# Tuning a minibinder against Thf1

The target is protein Thf1 from Gloeothece citriformis.

Target sequence: MDKVRTVSDSKRDFYTKHTRPINSVYRRVVEELMVEMHLLSVNSDFQYDPVYALGVVTSFQRFMQGYRPDADKESIFNALCQSVGGDPQQYRQDAERMIESAKQLSAQQLLFNLESASDSSSGENQILQTLIGIANAPKYKYTRLFAIGIYTILAETDPEMLKNTEKREEVVKQIAKVLHLPEEKMQKDLDLYRSNLEKMDQLLTVIEEALQADRKKREQQKIMDN

Starting binder: MSLIEKARQIVEIRKYLKENGDLDKELDKELFKLFLKVLKKFLFEYKDLYSDEEIDEMYSLFGEFLFDN

Backbone model:
């Protein structure tokens, strides 16, 4: 092993695998994710887990949801994962498993079982197996993408709780405590994520309204031209 | 002042405030609302008057509101 891979190496690998142009706002999204995933891939303290995978998949899905054509969106995701040595199908499958596991769990059950924190308390739930393993590990590298994975799980178990800032911050505090994660950084990362999601949702609303206005003009012009 | 120039100025003001530690969450929301008003006017009324490069610049300026902390 002669040299640690650089961000430039990952960018080169990405653009070798996805050669079509990427629209400017979405190129920013892709490159931000790529840099973050690259820096983790070369950090010896980092270990992939399914909650991290959910964070990656969710971040990509939410910020790329307006991207067309869908075939390019799929190609971009594949190239993104491959550029850092990951398997895009593993990311997708792990994310799906986390979502399905979340549907079987309430936020109260999640917190109760984490605070009990023994290997025997996880049962068959893959979220609990993953998180209890992290809680018991001698070290675990916190990532922003892991926090987004946790947030996505909470959104599946109790979406009404996430609307209440005080309840949301308390649940995140409890999870950070049990998992030995930096709470202040985790809360800040999730606040930024929520803020960026709101901005993206507002952009997509404006774009859709503009497209509908164009369709109405074209329908009116057809009627008048008759 | 053109809609592109207005959008550039909003992003420049935001960048200045952030660099000076004067950009709190509420002010950032107000700047973004203003940017969206300009963007909406651009897309609804004036899109056909701008080049592909100017349209791409408008979306790039939106990108400055993302991922910058």
């Amino acid at each position: 092993m002669d040299k640690v891979r650089t961000v430039s190496d990952s960018k080169r690998d990405f653009y070798t695998k996805h050669t079509r142009p990427i629209n400017s706002v979405y190129r920013r999204v892709v490159e931000e994710l790529m840099v973050e995933m690259h820096l983790l891939s070369v950090n010896s303290d980092f270990q992939y887990d399914p909650v991290y995978a959910l964070g990656v998949v969710t971040s990509f899905q939410r910020f790329m949801q307006g991207y067309r054509p869908d075939a390019d969106k799929e190609s971009i995701f594949n190239a993104l994962c491959q550029s850092v040595g990951g398997d895009p199908q593993q990311y997708r499958q792990d994310a799906e498993r986390m979502i399905e596991s979340a549907k079987q769990l309430s936020a109260q059950q999640l917190l109760f079982n984490l605070e009990s924190a023994s290997d025997s308390s996880s049962g068959e739930n893959q979220i609990l197996q993953t998180l209890i393993g992290i809680a018991n590990a001698p070290k675990y590298k916190y990532t922003r993408l892991f926090a987004i994975g946790i947030y996505t799980i909470l959104a599946e178990t109790d979406p009404e709780m996430l609307k209440n800032t005080e309840k949301r911050e308390e649940v995140v505090k409890q999870i950070a405590k049990v998992l030995h994660l930096p709470e202040e950084k985790m809360q800040k990362d999730l606040d930024l994520y929520r803020s960026n999601l709101e901005k993206m949702d507002q952009l997509l609303t404006v774009i859709e309204e503009a497209l509908q206005a164009d369709r109405k003009k074209r329908e009116q012009q057809k009627i008048m031209d008759n | 002042m053109s809609l592109i120039e207005k959008a550039r100025q909003i992003v420049e003001i935001r960048k200045y405030l952030k660099e000076n530690g004067d950009l709190d969450k509420e002010l950032d929301k107000e700047l973004f609302k203003l940017f969206l008003k300009v963007l909406k006017k651009f897309l609804f009324e004036y899109k056909d008057l701008y080049s592909d490069e100017e349209i791409d610049e408008m979306y790039s300026l939106f990108g400055e509101f993302l991922f910058d902390n």

All structures here, and all judgments of whether a mutation helps, harms or preserves binding, are computed rather than measured.

## D28W

If D28W is made, would you predict a stronger or weaker binder? Far weaker. Binder Asp28 only grazes target Lys199, yet with tryptophan the binder has no reliable placement. Lost charge or added bulk may be responsible. The starting design remains the baseline.

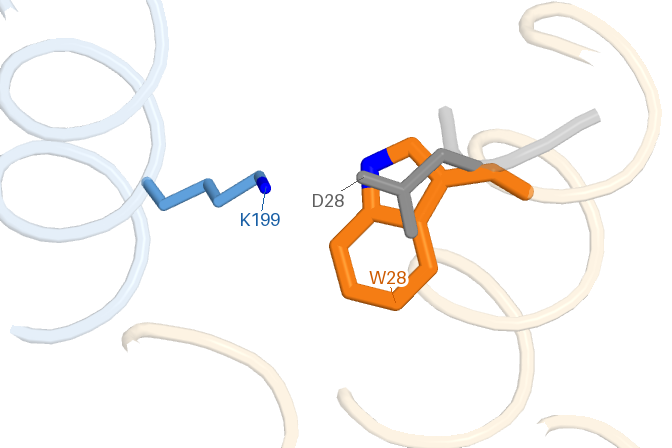
D28W near target Lys199, with the old side chain gray, the new one orange and target residues blue. Throughout, dashed lines are the polar contacts of just the one model drawn; the text counts only contacts that most of the models share.

## F44I

Does the F44I variant bind more tightly or more loosely than the baseline? More tightly, the prediction says. In the binder's second helix, Phe44 rests against target Glu209 and Ala210, whereas Ile44 meets Ala210 and Ala213. A compact hydrophobic side chain may fit this alanine surface better. F44I is carried forward.

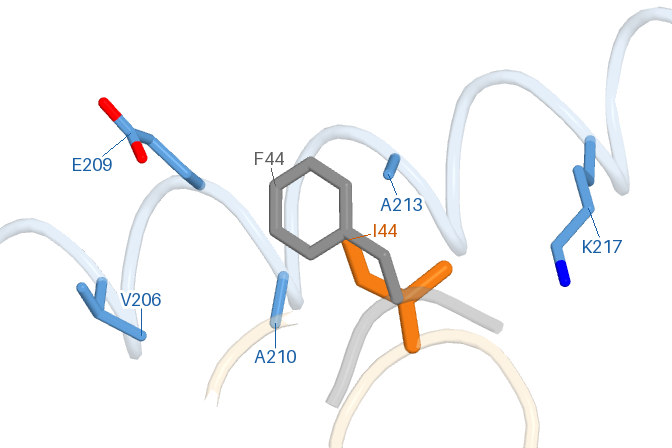
F44I with target Glu209, Ala210 and Ala213.

## A7G, G63N and N69Q

What would you expect A7G, G63N and N69Q to do to binding? Probably strengthen it. Binder Asn63 and Gln69 settle against target Arg28 and Leu192, respectively, which their shorter predecessors hardly reach. Binder position 7 stays out of contact, while Asp28 gains a salt bridge to target Lys199. No mutation can be credited alone, and all three join the baseline.

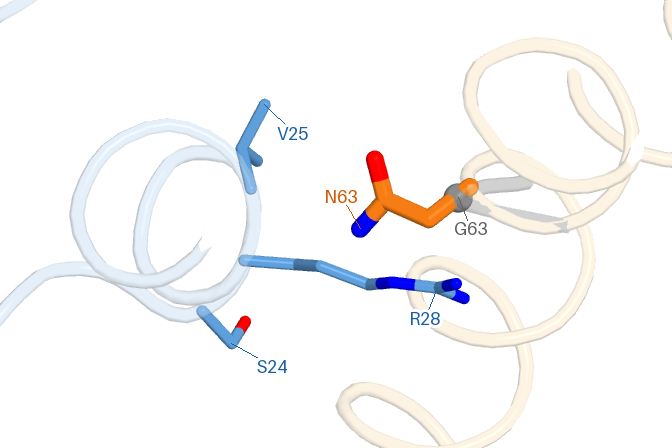
G63N with target Ser24, Val25 and Arg28.

## D24S, N63F and L66I

Would D24S, N63F and L66I make a stronger or weaker binder? Neither; predicted binding is comparable. Binder Phe63 keeps target Arg28 and adds Val25, Val29 and Met200. Binder Ile66 also reaches Met200 but loses a backbone hydrogen bond to target Asn196, and binder position 24 stays unengaged. Gains and losses may cancel, and the baseline stands.

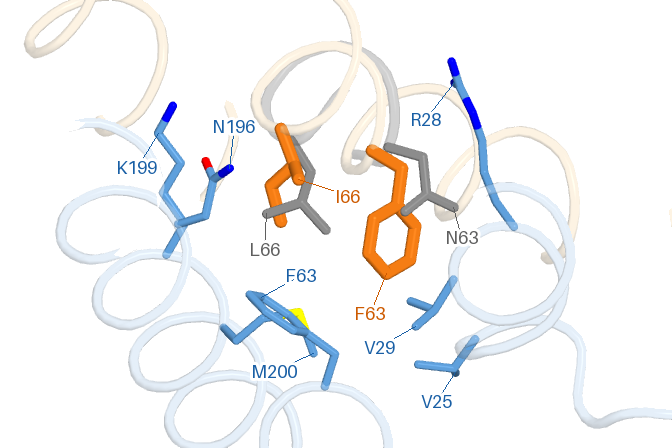
L66I and N63F with target Val25, Arg28, Val29, Asn196 and Met200.

## E45Q

Does E45Q tighten or loosen binding? Neither, by prediction. Binder position 45, in the second helix, has no lasting target contact as glutamate or glutamine, which may explain why its charge matters little. The mutation is not kept.

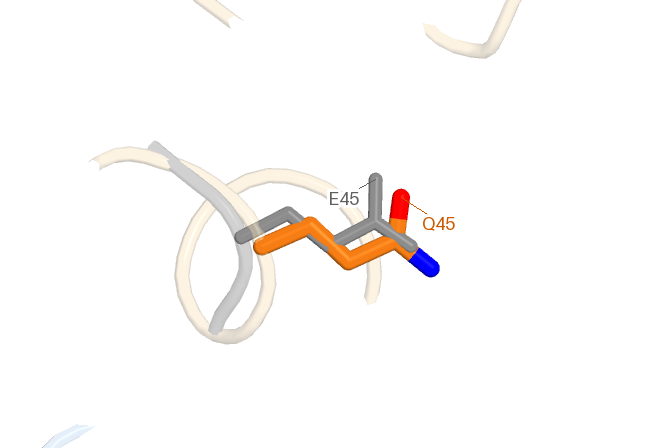
E45Q, with no target residue close enough to draw.

## D28Q, E30I and L66I

What would you expect from D28Q, E30I and L66I? Far weaker predicted binding, so the baseline stays. Binder Asp28's salt bridge to target Lys199 is removed, and no dependable complex emerges. Binder Glu30 has no steady contact to lose and L66I appears in an earlier, neutral variant, so suspicion falls on D28Q, without proof.

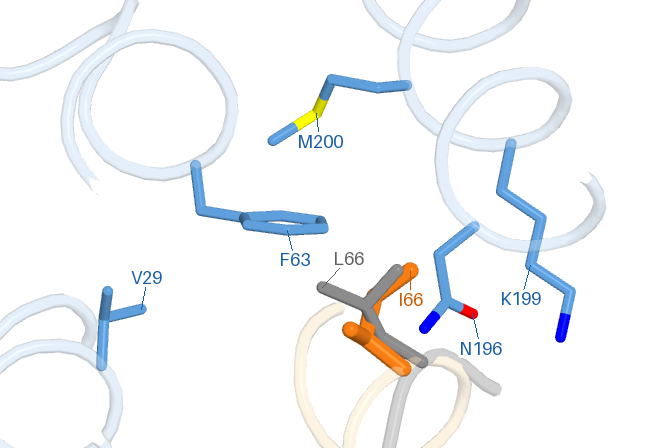
L66I with target Asn196, Lys199 and Met200.

## L43I, K47W and E64Y

With L43I, K47W and E64Y, would you call the binder stronger or weaker? Far weaker, as modelled. Binder Ile43 keeps target Ala210 and adds Ile207, while binder position 47 still finds no partner. Binder Tyr64 forfeits glutamate's salt bridge to target Arg28, a possible cost that cannot be separated from the other changes. None is kept.

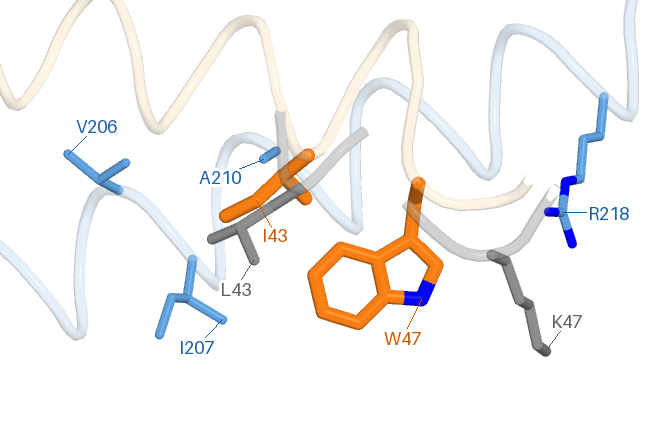
L43I and K47W with target Ile207, Ala210 and Arg218.

## D56E

Does the D56E variant hold the target more tightly or more loosely? Slightly more loosely, by prediction. In the binder's third helix, Asp56 hydrogen-bonds to target Ser24. The longer glutamate trades that bond for a salt bridge to target Arg27, apparently a marginally poorer deal. Aspartate stays.

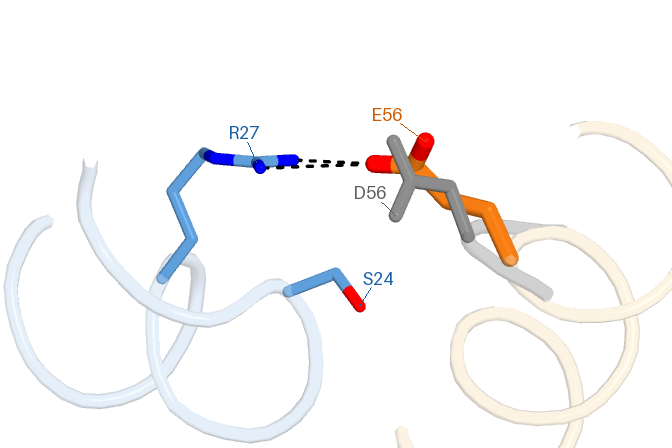
D56E with target Ser24 and Arg27.

## F67W

What should F67W do to predicted binding, if anything? Probably nothing. Either ring at binder position 67 lies against target Arg28, Val29 and Glu32, suggesting that phenylalanine already covers this patch adequately. The baseline is unchanged.

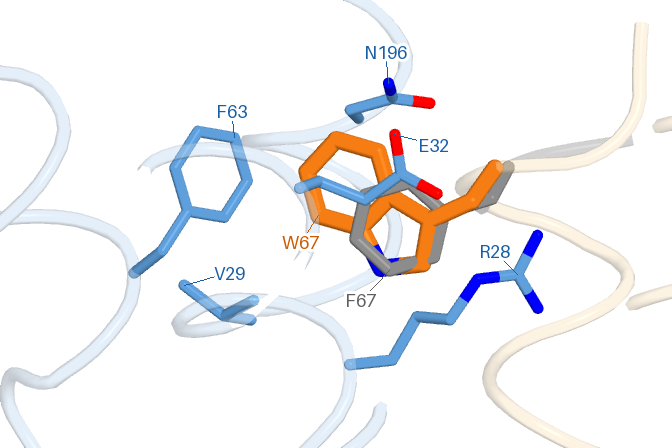
F67W with target Arg28, Val29 and Glu32.

## I44Y and E64W

If I44Y and E64W are made, is the binder stronger or weaker? Weaker, as computed. Binder Tyr44 retains target Ala210 and Ala213 and adds a backbone hydrogen bond to Lys217, but binder Trp64 gives up the salt bridge to target Arg28. Either bulky ring could be at fault, and both are dropped.

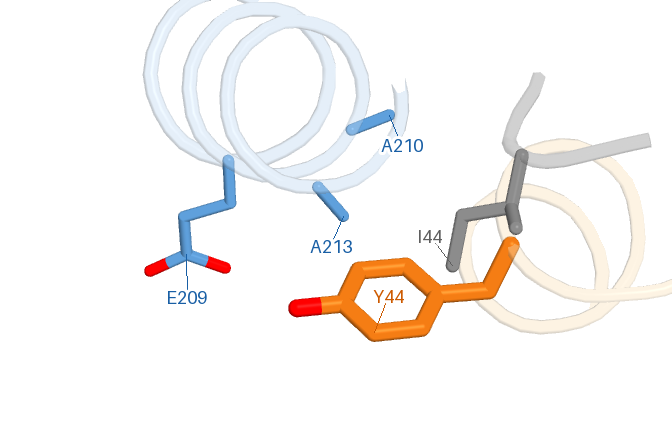
I44Y with target Glu209, Ala210 and Ala213.

## Q69N

Would Q69N make binding tighter or looser? Slightly tighter, the prediction says. The binder's last residue returns to its original asparagine and still leans on target Leu192, so the contacts do not explain the gain. Asn69 enters the baseline.

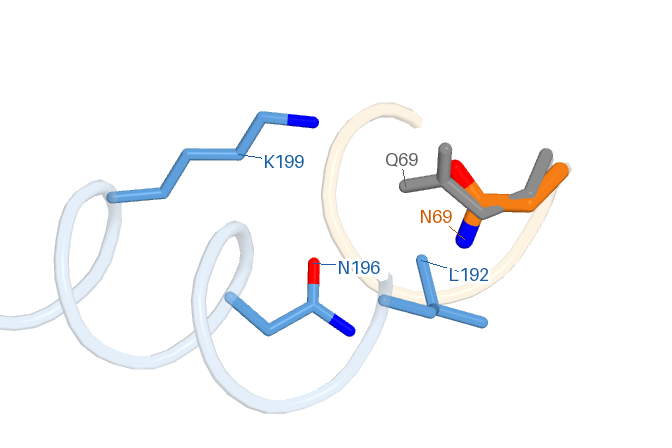
Q69N with target Leu192, Asn196 and Lys199.

## L27T, S60E and N69Q

How would you expect L27T, S60E and N69Q to affect binding? Probably not at all. Binder Glu60 gains a salt bridge to target Arg27, and binder Gln69 a hydrogen bond to target Asn196. Binder position 27 remains unengaged, while Asp28 loses its bridge to target Lys199. New polar contacts need not bring a net benefit, and the baseline holds.

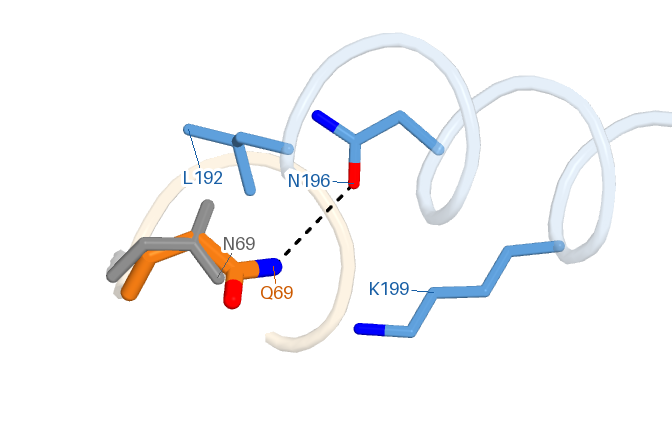
N69Q with target Leu192, Asn196 and Lys199.

## L43M

Would you call the L43M binder stronger or weaker? Weaker, by prediction. Both side chains touch target Ile207 and Ala210, so the partners alone offer no explanation. Flexible methionine may cost more to hold in place than branched leucine. Binder Leu43 stays.

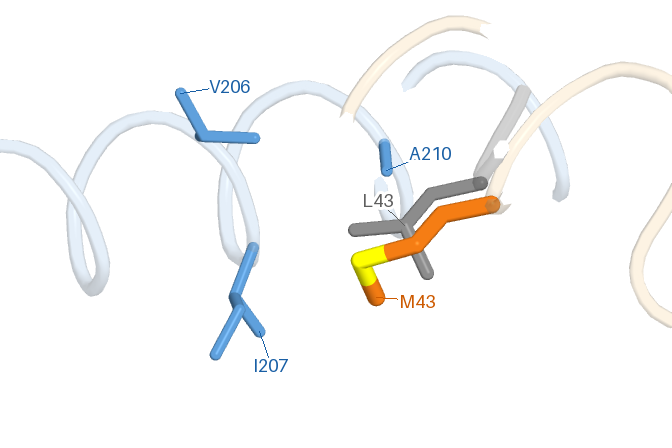
L43M with target Val206, Ile207 and Ala210.

## F62Q

Does the F62Q variant bind more tightly or more loosely? Far more loosely, as modelled. From the binder's third helix, Phe62 spans target Lys199, Met200 and Leu203, while glutamine keeps only Leu203. A polar amide seems a poor substitute for a broad ring on this largely hydrophobic surface. Phenylalanine is retained.

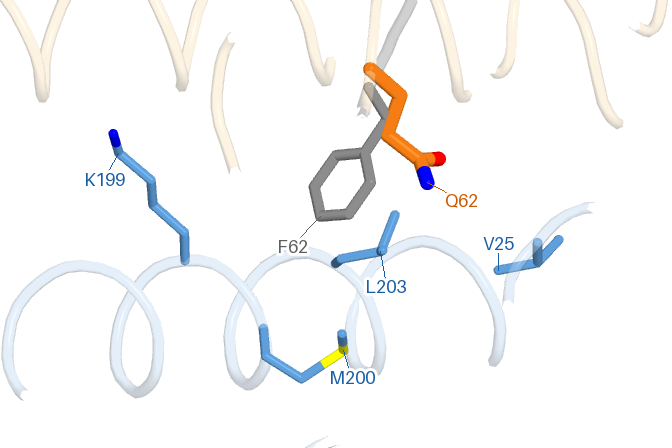
F62Q with target Val25, Lys199, Met200 and Leu203.

## I4L, F62H and N63F

What do you expect I4L, F62H and N63F to do to binding? Probably weaken it. Binder His62, like glutamine, holds only target Leu203. Binder Phe63 trades target Arg28 for Val25, Tyr26 and Val29, and binder position 4 makes no steady contact. Losing Phe62 is the likeliest cause, though it is not isolated here. The baseline stands.

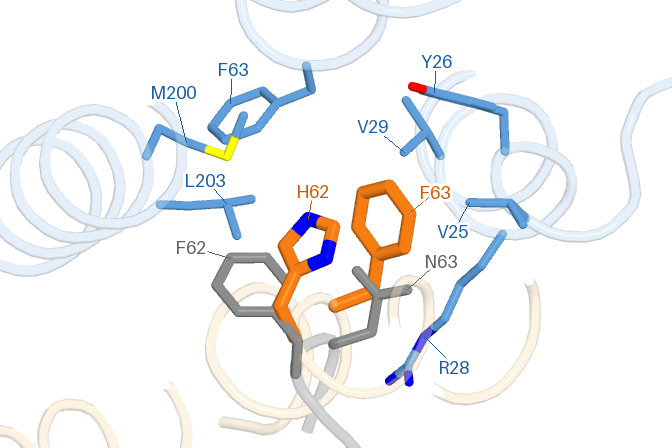
N63F and F62H with target Val25, Tyr26, Val29, Met200 and Leu203.

## D28Y, F32V and Y59W

Would D28Y, F32V and Y59W give a stronger or weaker binder? Far weaker by prediction, with no trustworthy arrangement on the target. In the baseline, which is kept, binder Asp28 pairs with target Lys199, binder Phe32 covers target Lys199 and Gln202, and binder Tyr59 meets target Val25. Any of the changes could matter, although replacing Asp28 again accompanies an unsettled complex.

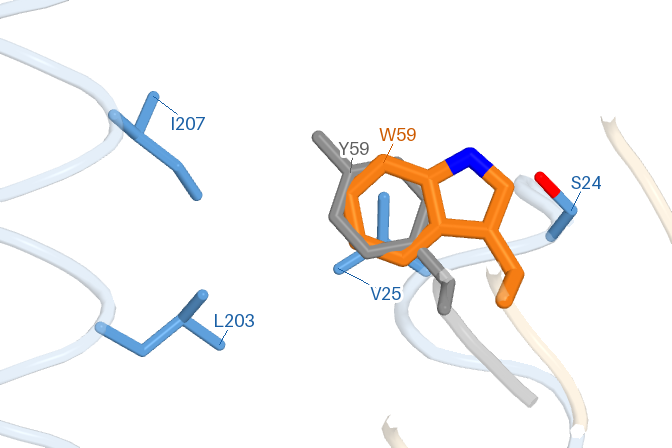
Y59W with target Ser24, Val25, Leu203 and Ile207.

## K15R and E45Q

Do K15R and E45Q tighten or loosen binding? They are predicted to tighten it, and both are carried forward. Neither position steadily touches the target, before or after. Elsewhere, binder Asn63 gains a hydrogen bond to target Val25's backbone, and binder Asp68 replaces Glu64 as the salt-bridge partner of target Arg28. E45Q alone is neutral on an earlier baseline, hinting at K15R or the combination, but direct contacts give no reason.

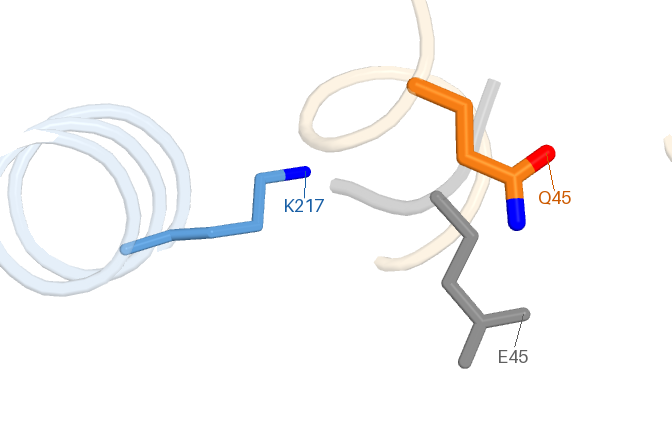
E45Q with target Lys217.

## L34E, S60E and N63H

What would you expect L34E, S60E and N63H to do to binding? Probably strengthen it slightly. Binder His63 preserves asparagine's hydrogen bond to target Val25's backbone and its contact with target Arg28. Binder positions 34 and 60 remain unengaged, while Phe62 regains target Met200. That packing may help, but no mutation is singled out. All three are kept.

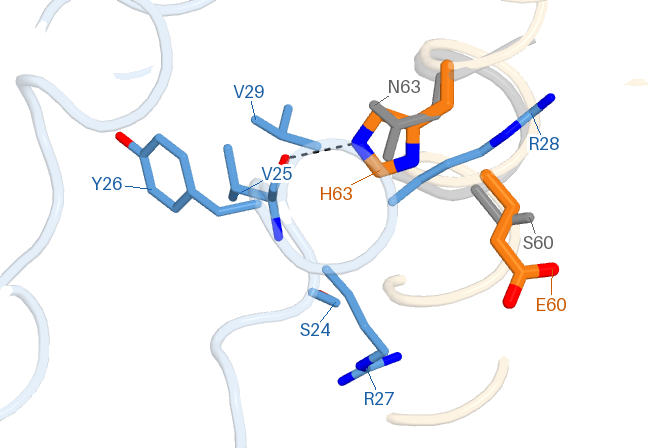
N63H and S60E with target Val25, Arg27 and Arg28.

## What Thf1 wants from a binder

This last variant is the best overall, predicted to bind far better than the start. It carries A7G, K15R, L34E, F44I, E45Q, S60E and G63H.

Final binder: MSLIEKGRQIVEIRRYLKENGDLDKELDKELFKEFLKVLKKFLIQYKDLYSDEEIDEMYELFHEFLFDN

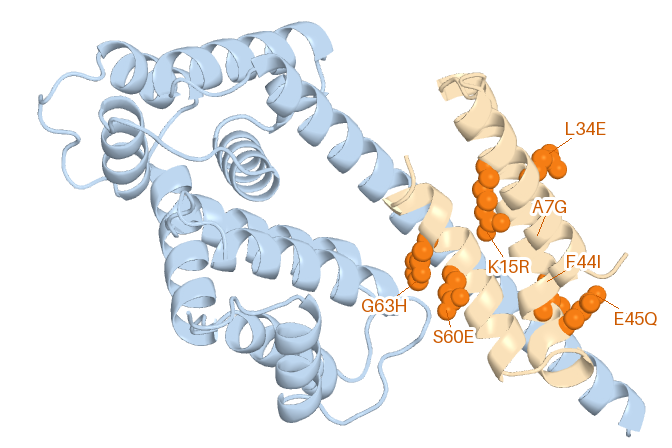
The final complex, with the target pale blue, the binder pale orange and side chains that differ from the start as orange spheres.

The predictions favor well-fitted hydrophobic side chains along the target helix from Lys199 to Ala213. On the binder, that means phenylalanine at 62, leucine at 43 and isoleucine at 44, supported by Phe32, Leu36 and Leu66. Binder Lys40 and Asp48 add complementary charges for target Glu209 and Lys217.

Around target Ser24 to Glu32, they favor mixed chemistry on the binder: short, acidic Asp56, aromatic rings at 59 and 67, a hydrogen-bonding residue at 63, and an acid at 64 or 68 facing target Arg28.

They argue against polar replacements for binder Phe62, methionine at 43 and, less certainly, aromatics at 64. Binder Asp28 is also best left alone: every variant replacing it fares far worse, even though its salt bridge is absent from the final design.